Target, a DUF2573 domain-containing protein from Paenibacillus: MTDNLSASFDALLEKYADLLTGHTDTATVEKVKMWALYNHMHKTMPNLTRHWNNANPEGKAAVRALFEEIKQMNEAHRANEGDEQ

Starting antibody Fv, with heavy (HC) and light (LC) chains each numbered sequentially: VH: EVQLQESGPSLVKPSQTLSLTCSVTGDSITRNYWSWIRKFPGNKLEYMGYIDEDGDTLYHPSLKSRISITRDTSKNQHYLQLSSVTTEDTATYYCANGPLDYWGEGTLVTVSA VL: DIVLTQSPATLSVTPGDSVSLSCRASQSVDIALHWYQQKSHESPRLLIKYARYRQSGIPSRFSGSGSGTDFTLSINSVETEDFGMYFCQQSRSAIFTFGGGTKLEIK

The two are predicted to dock like this:
Amino acid sequence: MTDNLSASFDALLEKYADLLTGHTDTATVEKVKMWALYNHMHKTMPNLTRHWNNANPEGKAAVRALFEEIKQMNEAHRANEGDEQ
Amino acid sequence: EVQLQESGPSLVKPSQTLSLTCSVTGDSITRNYWSWIRKFPGNKLEYMGYIDEDGDTLYHPSLKSRISITRDTSKNQHYLQLSSVTTEDTATYYCANGPLDYWGEGTLVTVSA
Amino acid sequence: DIVLTQSPATLSVTPGDSVSLSCRASQSVDIALHWYQQKSHESPRLLIKYARYRQSGIPSRFSGSGSGTDFTLSINSVETEDFGMYFCQQSRSAIFTFGGGTKLEIK
Repeated sequence: MTDNLSASFDALLEKYADLLTGHTDTATVEKVKMWALYNHMHKTMPNLTRHWNNANPEGKAAVRALFEEIKQMNEAHRANEGDEQ
Repeated sequence: EVQLQESGPSLVKPSQTLSLTCSVTGDSITRNYWSWIRKFPGNKLEYMGYIDEDGDTLYHPSLKSRISITRDTSKNQHYLQLSSVTTEDTATYYCANGPLDYWGEGTLVTVSA
Repeated sequence: DIVLTQSPATLSVTPGDSVSLSCRASQSVDIALHWYQQKSHESPRLLIKYARYRQSGIPSRFSGSGSGTDFTLSINSVETEDFGMYFCQQSRSAIFTFGGGTKLEIK
């Protein structure tokens, strides 16, 4: 993988996080990445994520907290966009 | 709209098991996780644990040997059991949704001889 | 356990005053810090979620700020219905913890 692809993909992820949550700080971008990847893994390989959840109750709880945080940021971002228009 | 209501005895003797019911309306208990919290005299709040949409539980480590959270999906209820109670377990007990957005009214349970 | 320390323990004010309530965490909770109000004989009421997101139905005079270990709930122009207890709560850990509370009372 070239450095050019990595840099351009990082910029894409920042834009994605901006549109989704209204935030582009490194911590939020990392949360959005984990959220998106977990969603994809669960949709395509649900037995993997279920097995991991059963073996990792603290991890299961942390993923739940991540999903709730992204939902809250998205809802707040959507409300602000409505107000600005 | 989610509503929660605690029910159960208000007086329990030391060494017995405290048993409470949370009745949920406005959502299925299999779609979310559900929490129990207690408030001691003196306004100290303690998170006790949860039961999730798969029926798996997570408990506060200090309660792990004495606590059980279970559910009956046909009644849309979940239950708290706390064994071997002492007077230090006297508190107002609340049920809530998992992230604590909505709380029940709370029920005072007194542990007294 | 993540310890949340609230200060002051009691805050006496006249209606119309603006106040700030502090919550400090023993380790970073990122933005996973939430604020509740509890009046006498009532259940806790969620005011602010994730440090700064005011919940539906909460008056705009309430606002929250902070991240990491230091958090503030601000009430701009306190009204008589605002008197009561205020708690912070963290959800960074799967085992939630609460602060000891700040009592907001009339001077």

Every structure and every effect on binding described here is a computed prediction, and none has been measured.

## Mutant 1: LC position 53

Is the antibody predicted to bind worse after LC Tyr53→Trp than the running best, for now the starting design?

Result: Yes, it is predicted to bind worse. In CDR-L2, Tyr53 hydrogen-bonds to target His23 and packs against target Gln72, Met73 and Ala76. With Trp, the complex cannot be placed reliably. The larger ring, which lacks the hydroxyl, may fit this spot poorly. Tyr stays.

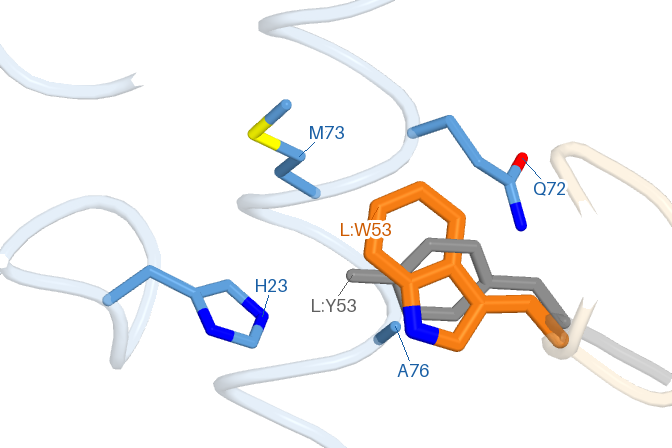
LC Tyr53→Trp beside target His23, Gln72, Met73 and Ala76, with the old side chain gray, the new one orange and target residues blue. These views use one predicted model apiece and draw its polar contacts as dashes; some don't hold up in repeat predictions, and the text doesn't count them.

## Mutant 2: LC position 50

Is the LC Tyr50→Leu mutant expected to be worse at binding the target than the running best?

Result: No, it is expected to be better. This CDR-L2 residue lies against target Glu69 and Gln72 before and after, while LC Tyr53 loses its packing on target Met73. The contacts do not explain the gain, though a compact aliphatic group may sit more comfortably along these side chains than a ring. Leu50 enters the running best.

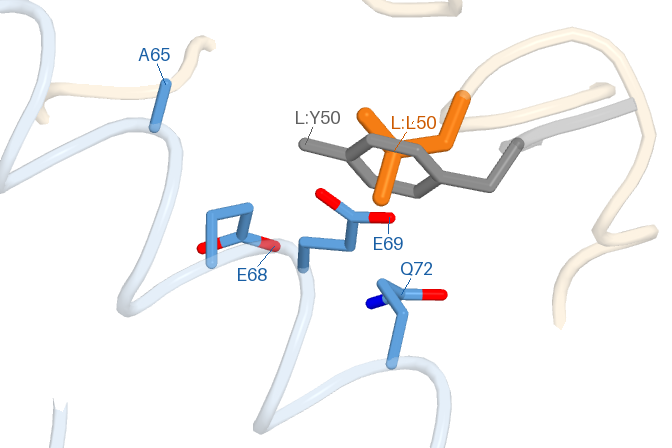
LC Tyr50→Leu with target Ala65, Glu68, Glu69 and Gln72.

## Mutant 3: LC position 94

Is LC Ala94→Phe predicted to be favourable or unfavourable for binding?

Result: Neither; it looks neutral. The backbone of Ala94, in CDR-L3, hydrogen-bonds to target Glu58. Phe makes no lasting contact with the target, but LC Tyr53 recovers its packing on target Met73, so loss and gain may cancel. The running best keeps Ala.

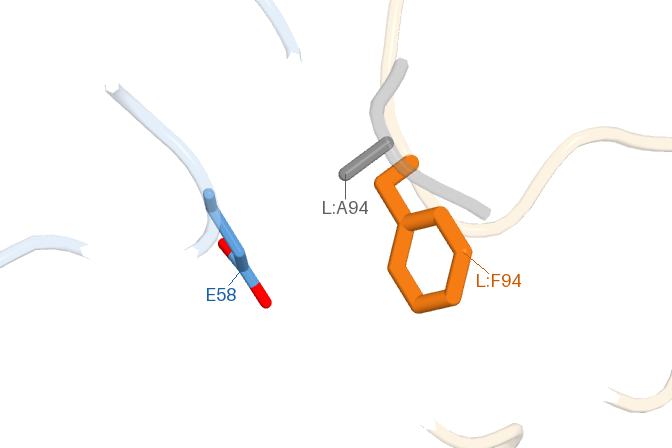
LC Ala94→Phe near target Glu58, with the old binder laid onto the new pose.

## Mutant 4: HC position 33, LC positions 53 and 91

How should HC Tyr33→His / LC Tyr53→Phe / LC Ser91→Glu rank against the running best in predicted binding?

Result: Far below it. Beforehand, HC Tyr33 in CDR-H1 packs against target Arg64, LC Tyr53 rests on target Ala76, and LC Ser91 in CDR-L3 grazes target Ala65. The mutant yields no trustworthy arrangement. His may cover the arginine less well, or Glu may bring charge too near an acidic stretch of the target, but no single mutation can be blamed. All are dropped.

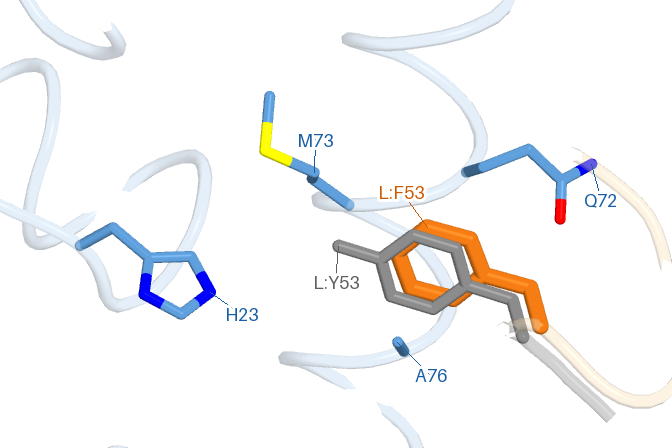
LC Tyr53→Phe with target His23, Gln72, Met73 and Ala76.

## Mutant 5: LC position 31

True or false: LC Ile31→Tyr would cost the antibody some of its predicted binding.

Result: False; predicted binding is retained. Ile31, in CDR-L1, only brushes target Glu69, and Tyr does the same. The position appears to lie at the rim, where a larger side chain finds room but little to hold. Ile stays.

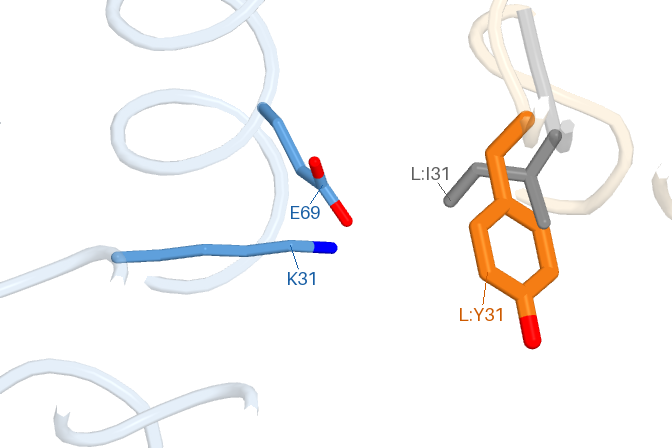
LC Ile31→Tyr with target Lys31 and Glu69.

## Mutant 6: HC position 50

Consider HC Tyr50→Arg. Does it raise, lower or preserve modelled binding?

Result: It preserves it. Tyr50, in CDR-H2, hydrogen-bonds to target Arg64 and packs against it, whereas Arg merely skims target Ala61. Giving up the tyrosine's contacts costs little, which suggests they are worth less than they look. The long new side chain may also keep its charge clear of Arg64. The running best is unchanged.

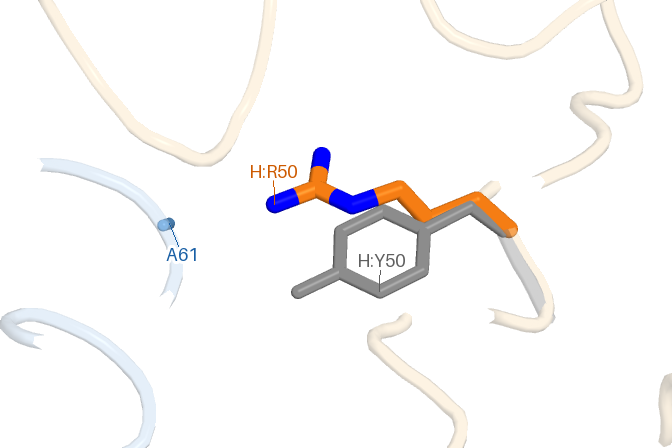
HC Tyr50→Arg near target Ala61, with the old binder laid onto the new pose.

## Mutant 7: HC positions 50 and 56, LC position 49

Is the antibody predicted to bind worse than the running best after HC Tyr50→Pro / HC Asp56→Thr / LC Lys49→Glu?

Result: Yes, far worse by prediction. In the running best, HC Tyr50 engages target Arg64, HC Asp56 in CDR-H2 lightly touches target Asn54 and Lys60, and the framework residue LC Lys49 packs on target Glu68 and Gln72. No dependable complex emerges for the mutant. Proline could distort its strand, and Glu49 could be repelled by Glu68, but these effects are not separated. None of the mutations is kept.

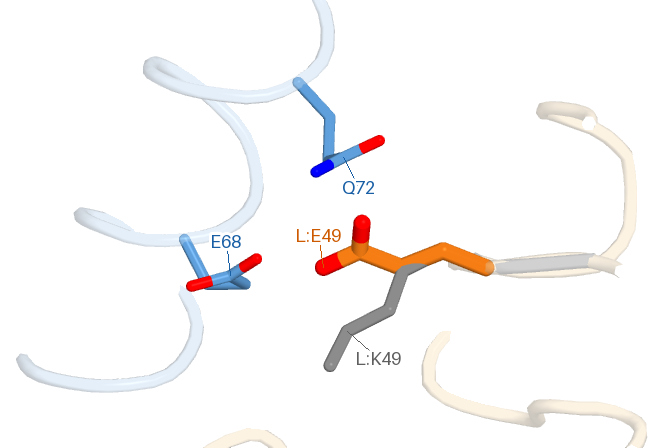
LC Lys49→Glu with target Glu68 and Gln72, the mutant laid onto the earlier design's pose.

## Mutant 8: HC positions 33, 50 and 56

Is the HC Tyr33→Phe / HC Tyr50→Phe / HC Asp56→Asn mutant expected to bind worse than the running best?

Result: No, it is expected to be equivalent. Phe33 still packs on target Arg64, suggesting that the ring matters more than the hydroxyl. Phe50 leaves Arg64 and just reaches target Ala61, while Asn56, like Asp, grazes target Asn54 and Lys60. Elsewhere, HC Leu58 gains packing on target Pro57 and LC Lys49 loses it on target Gln72. The set is not carried forward.

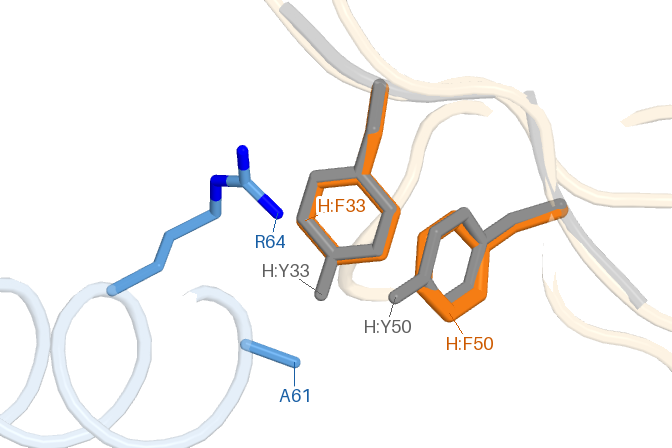
HC Tyr33→Phe / HC Tyr50→Phe with target Ala61 and Arg64, the old binder laid onto the new pose.

## Mutant 9: HC positions 50 and 54, LC position 31

Is HC Tyr50→Ile / HC Asp54→Arg / LC Ile31→Leu favourable or unfavourable for predicted binding?

Result: Strongly unfavourable. Before the change, HC Asp54 in CDR-H2 packs and forms a salt bridge with target Arg50, HC Tyr50 meets target Arg64, and LC Ile31 brushes target Glu69. Afterwards the binding position is uncertain. Turning an ion pair into facing arginines is a plausible cause, although that mutation is never tested alone. The running best stands.

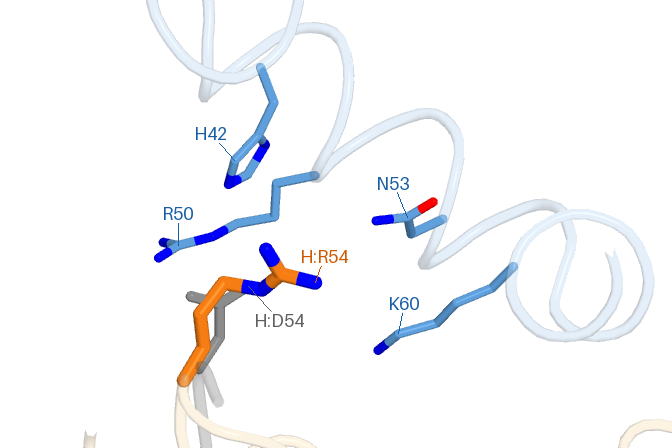
HC Asp54→Arg with target His42, Arg50, Asn53 and Lys60, the mutant laid onto the earlier design's pose.

## Mutant 10: HC position 56, LC positions 50 and 93

Where does HC Asp56→Glu / LC Leu50→Asp / LC Ser93→Asp rank against the running best in computed binding?

Result: Far below it. LC Leu50 had been packing on target Glu69 and Gln72, with LC Ser93 in CDR-L3 skimming target Glu58 and Ala61, and HC Asp56 skimming target Asn54 and Lys60. The mutant has no reliable placement. Both new LC aspartates would lie near target glutamates, so repulsion is a reasonable inference, though each mutation's share is unknown. All are discarded.

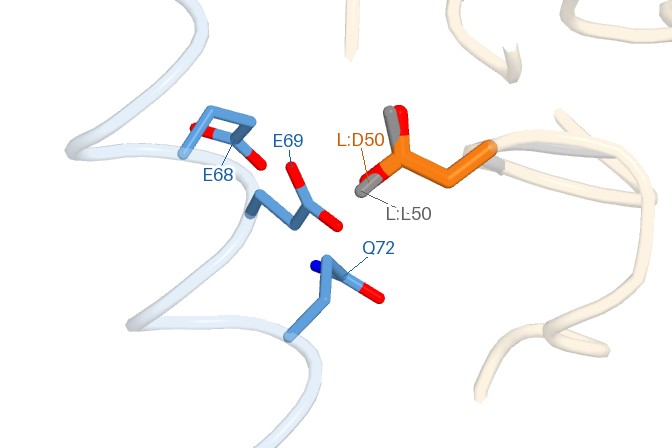
LC Leu50→Asp with target Glu68, Glu69 and Gln72, the mutant laid onto the earlier design's pose.

## Mutant 11: HC position 50

True or false: HC Tyr50→Asp would cost the antibody some of its predicted binding.

Result: False; the prediction is a large gain. In place of the tyrosine's hydrogen bond and packing, Asp forms a salt bridge with target Arg64, while HC Glu53 gives up its own bridge to that residue. Position 50 is probably the better place from which to pair with this arginine. Since Arg, and Phe within a set, left the ranking unchanged, the benefit seems to come from the carboxylate more than from removing Tyr. Asp50 joins the running best.

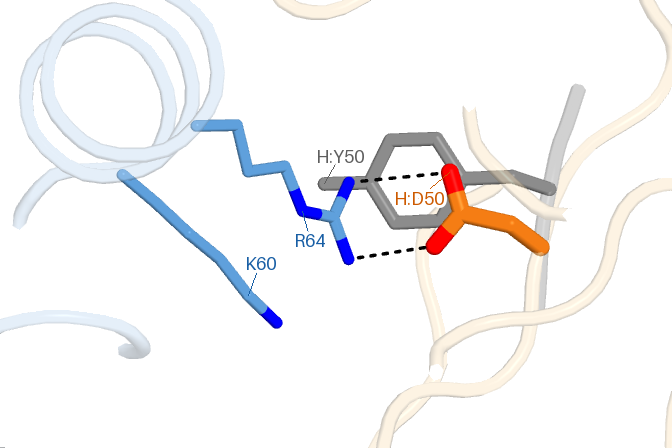
HC Tyr50→Asp with target Lys60 and Arg64.

## Mutant 12: HC position 56

Consider HC Asp56→His. Is it expected to raise, lower or preserve binding?

Result: It lowers predicted binding. In the current running best, Asp56 forms a salt bridge with target Arg50. His instead packs on target Asn54 and hydrogen-bonds to it, apparently a poor exchange for the ion pair. Asn was tolerated here in mutant 8, but Asp56 had no such bridge to lose then. Asp stays.

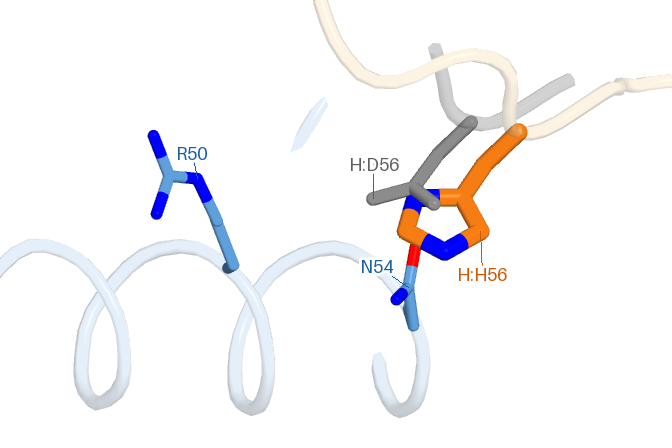
HC Asp56→His with target Arg50 and Asn54.

## Mutant 13: HC position 58

Does the antibody bind worse than the running best, by prediction, after HC Leu58→Arg?

Result: Yes, it is predicted to bind worse. Leu58, in CDR-H2, makes only glancing contact with target Pro57. Arg packs against that proline more fully, but brings its positive charge close to target Lys60 and Arg64. Repulsion likely outweighs the extra packing, and the mutation is dropped.

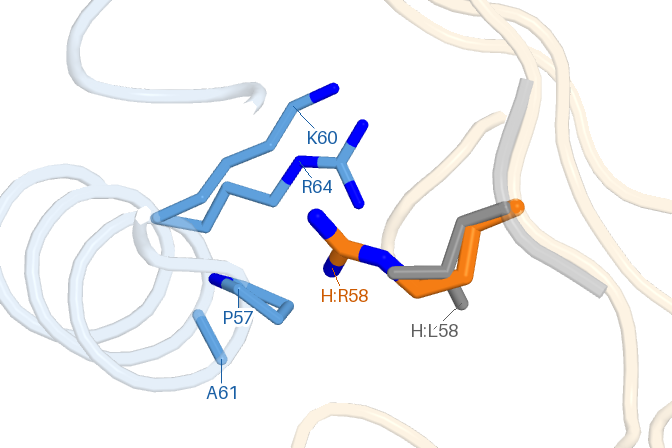
HC Leu58→Arg with target Pro57, Lys60, Ala61 and Arg64.

## Mutant 14: HC position 58

Is the HC Leu58→Ala mutant modelled as worse at binding than the running best?

Result: No, it is modelled as equivalent. Ala loses the light touch on target Pro57, and the backbone hydrogen bond from LC Ala94 to target Glu58 also disappears. Leu evidently contributes little, which supports the idea that Arg's penalty comes from what it adds. The running best keeps Leu.

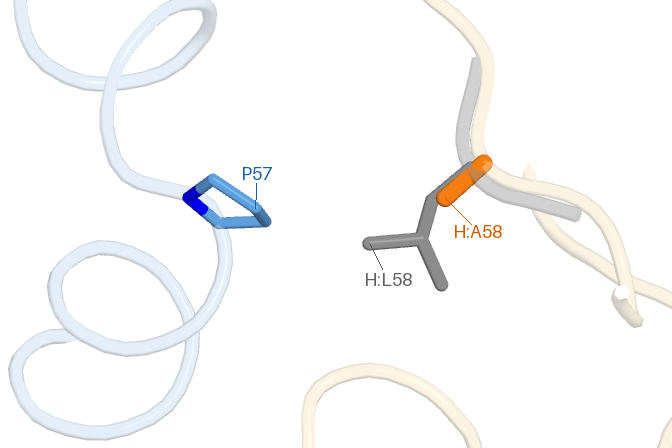
HC Leu58→Ala near target Pro57.

## Mutant 15: LC positions 92, 93 and 94

Is LC Arg92→Val / LC Ser93→Ile / LC Ala94→Arg predicted to be favourable or unfavourable for binding?

Result: Strongly unfavourable. In CDR-L3, Arg92 and Ser93 both brush target Glu58 and Ala61, while Ala94 packs on target Pro57 and hydrogen-bonds to Glu58 through its backbone. The mutant gives no credible complex. Rewriting consecutive residues may reshape the loop, or Arg94 may approach the target's basic patch; the cause is not isolated. The original loop stays.

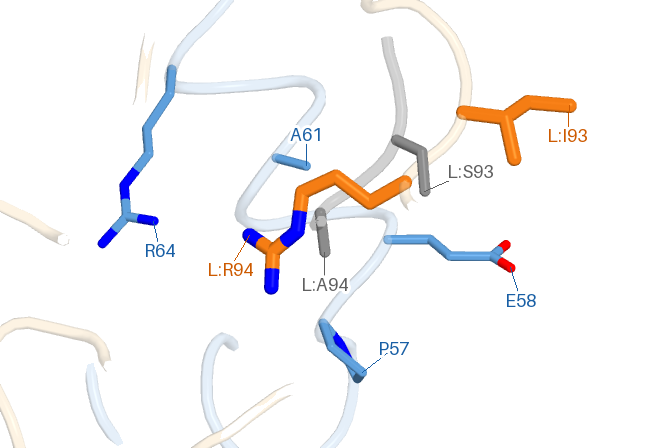
LC Ser93→Ile / LC Ala94→Arg with target Pro57, Glu58, Ala61 and Arg64.

## Mutant 16: HC positions 32 and 58, LC position 32

How should HC Asn32→Asp / HC Leu58→Ile / LC Ala32→Ser rank against the running best in predicted binding?

Result: Above it. HC position 32, in CDR-H1, has no steady hold on the target as either Asn or Asp. HC Ile58 packs on target Lys60, where Leu only grazed target Pro57, and LC Ser32 in CDR-L1 newly brushes target Ala65. Packing on target Glu68 is gained by LC Lys49 and lost by HC Pro99. Ile may suit the lysine's aliphatic stem, but the credit belongs to the set, which is carried forward whole.

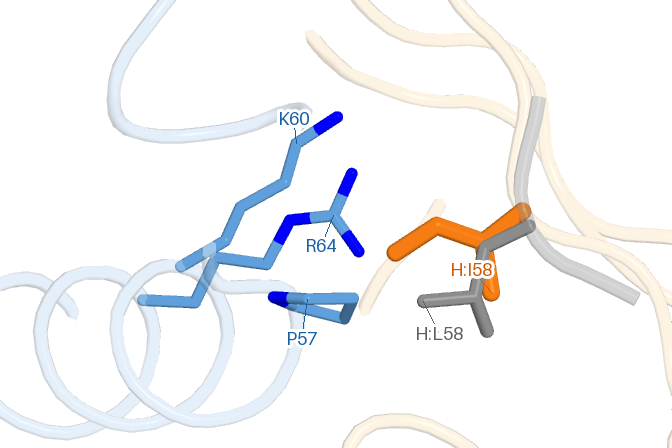
HC Leu58→Ile with target Pro57, Lys60 and Arg64.

## What the target wants

The overall best design carries HC Asn32→Asp / HC Tyr50→Asp / HC Leu58→Ile / LC Ala32→Ser / LC Tyr50→Leu. It is predicted to bind far better than the start, with a confidently modelled interface.

Its sequence: VH: EVQLQESGPSLVKPSQTLSLTCSVTGDSITRDYWSWIRKFPGNKLEYMGDIDEDGDTIYHPSLKSRISITRDTSKNQHYLQLSSVTTEDTATYYCANGPLDYWGEGTLVTVSA VL: DIVLTQSPATLSVTPGDSVSLSCRASQSVDISLHWYQQKSHESPRLLIKLARYRQSGIPSRFSGSGSGTDFTLSINSVETEDFGMYFCQQSRSAIFTFGGGTKLEIK

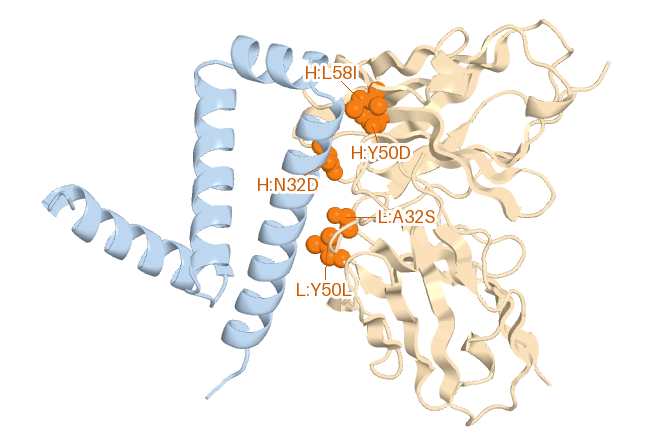
The whole final complex, with the target pale blue, the binder pale orange and side chains that differ from the start as orange spheres.

On this helical site, the predictions favour an acidic CDR-H2 facing the target's basic residues. HC Asp50 pairs with target Arg64 and gives the largest gain from a single mutation. HC Asp52 pairs with target Lys60, HC Asp56 pairs with target Arg50, and HC Asp54 packs on Arg50 and hydrogen-bonds to target His42. An aromatic ring at HC 33 covers Arg64, and an uncharged side chain suits HC 58.

Along target Glu68, Glu69 and Gln72, the predictions favour packing from LC Leu50, supported by LC Ile31, Lys49 and Tyr53. In CDR-L3, small residues fit: LC Ser93 and the backbone of LC Ala94 hydrogen-bond to target Glu58.

The predictions argue against Arg at HC 58, Trp at LC 53, and giving up HC Asp56 once it pairs with target Arg50. Less certainly, because the evidence comes from combined mutations, they also discourage Arg at HC 54, extensive changes to CDR-L3, and new LC acids facing the target's glutamates.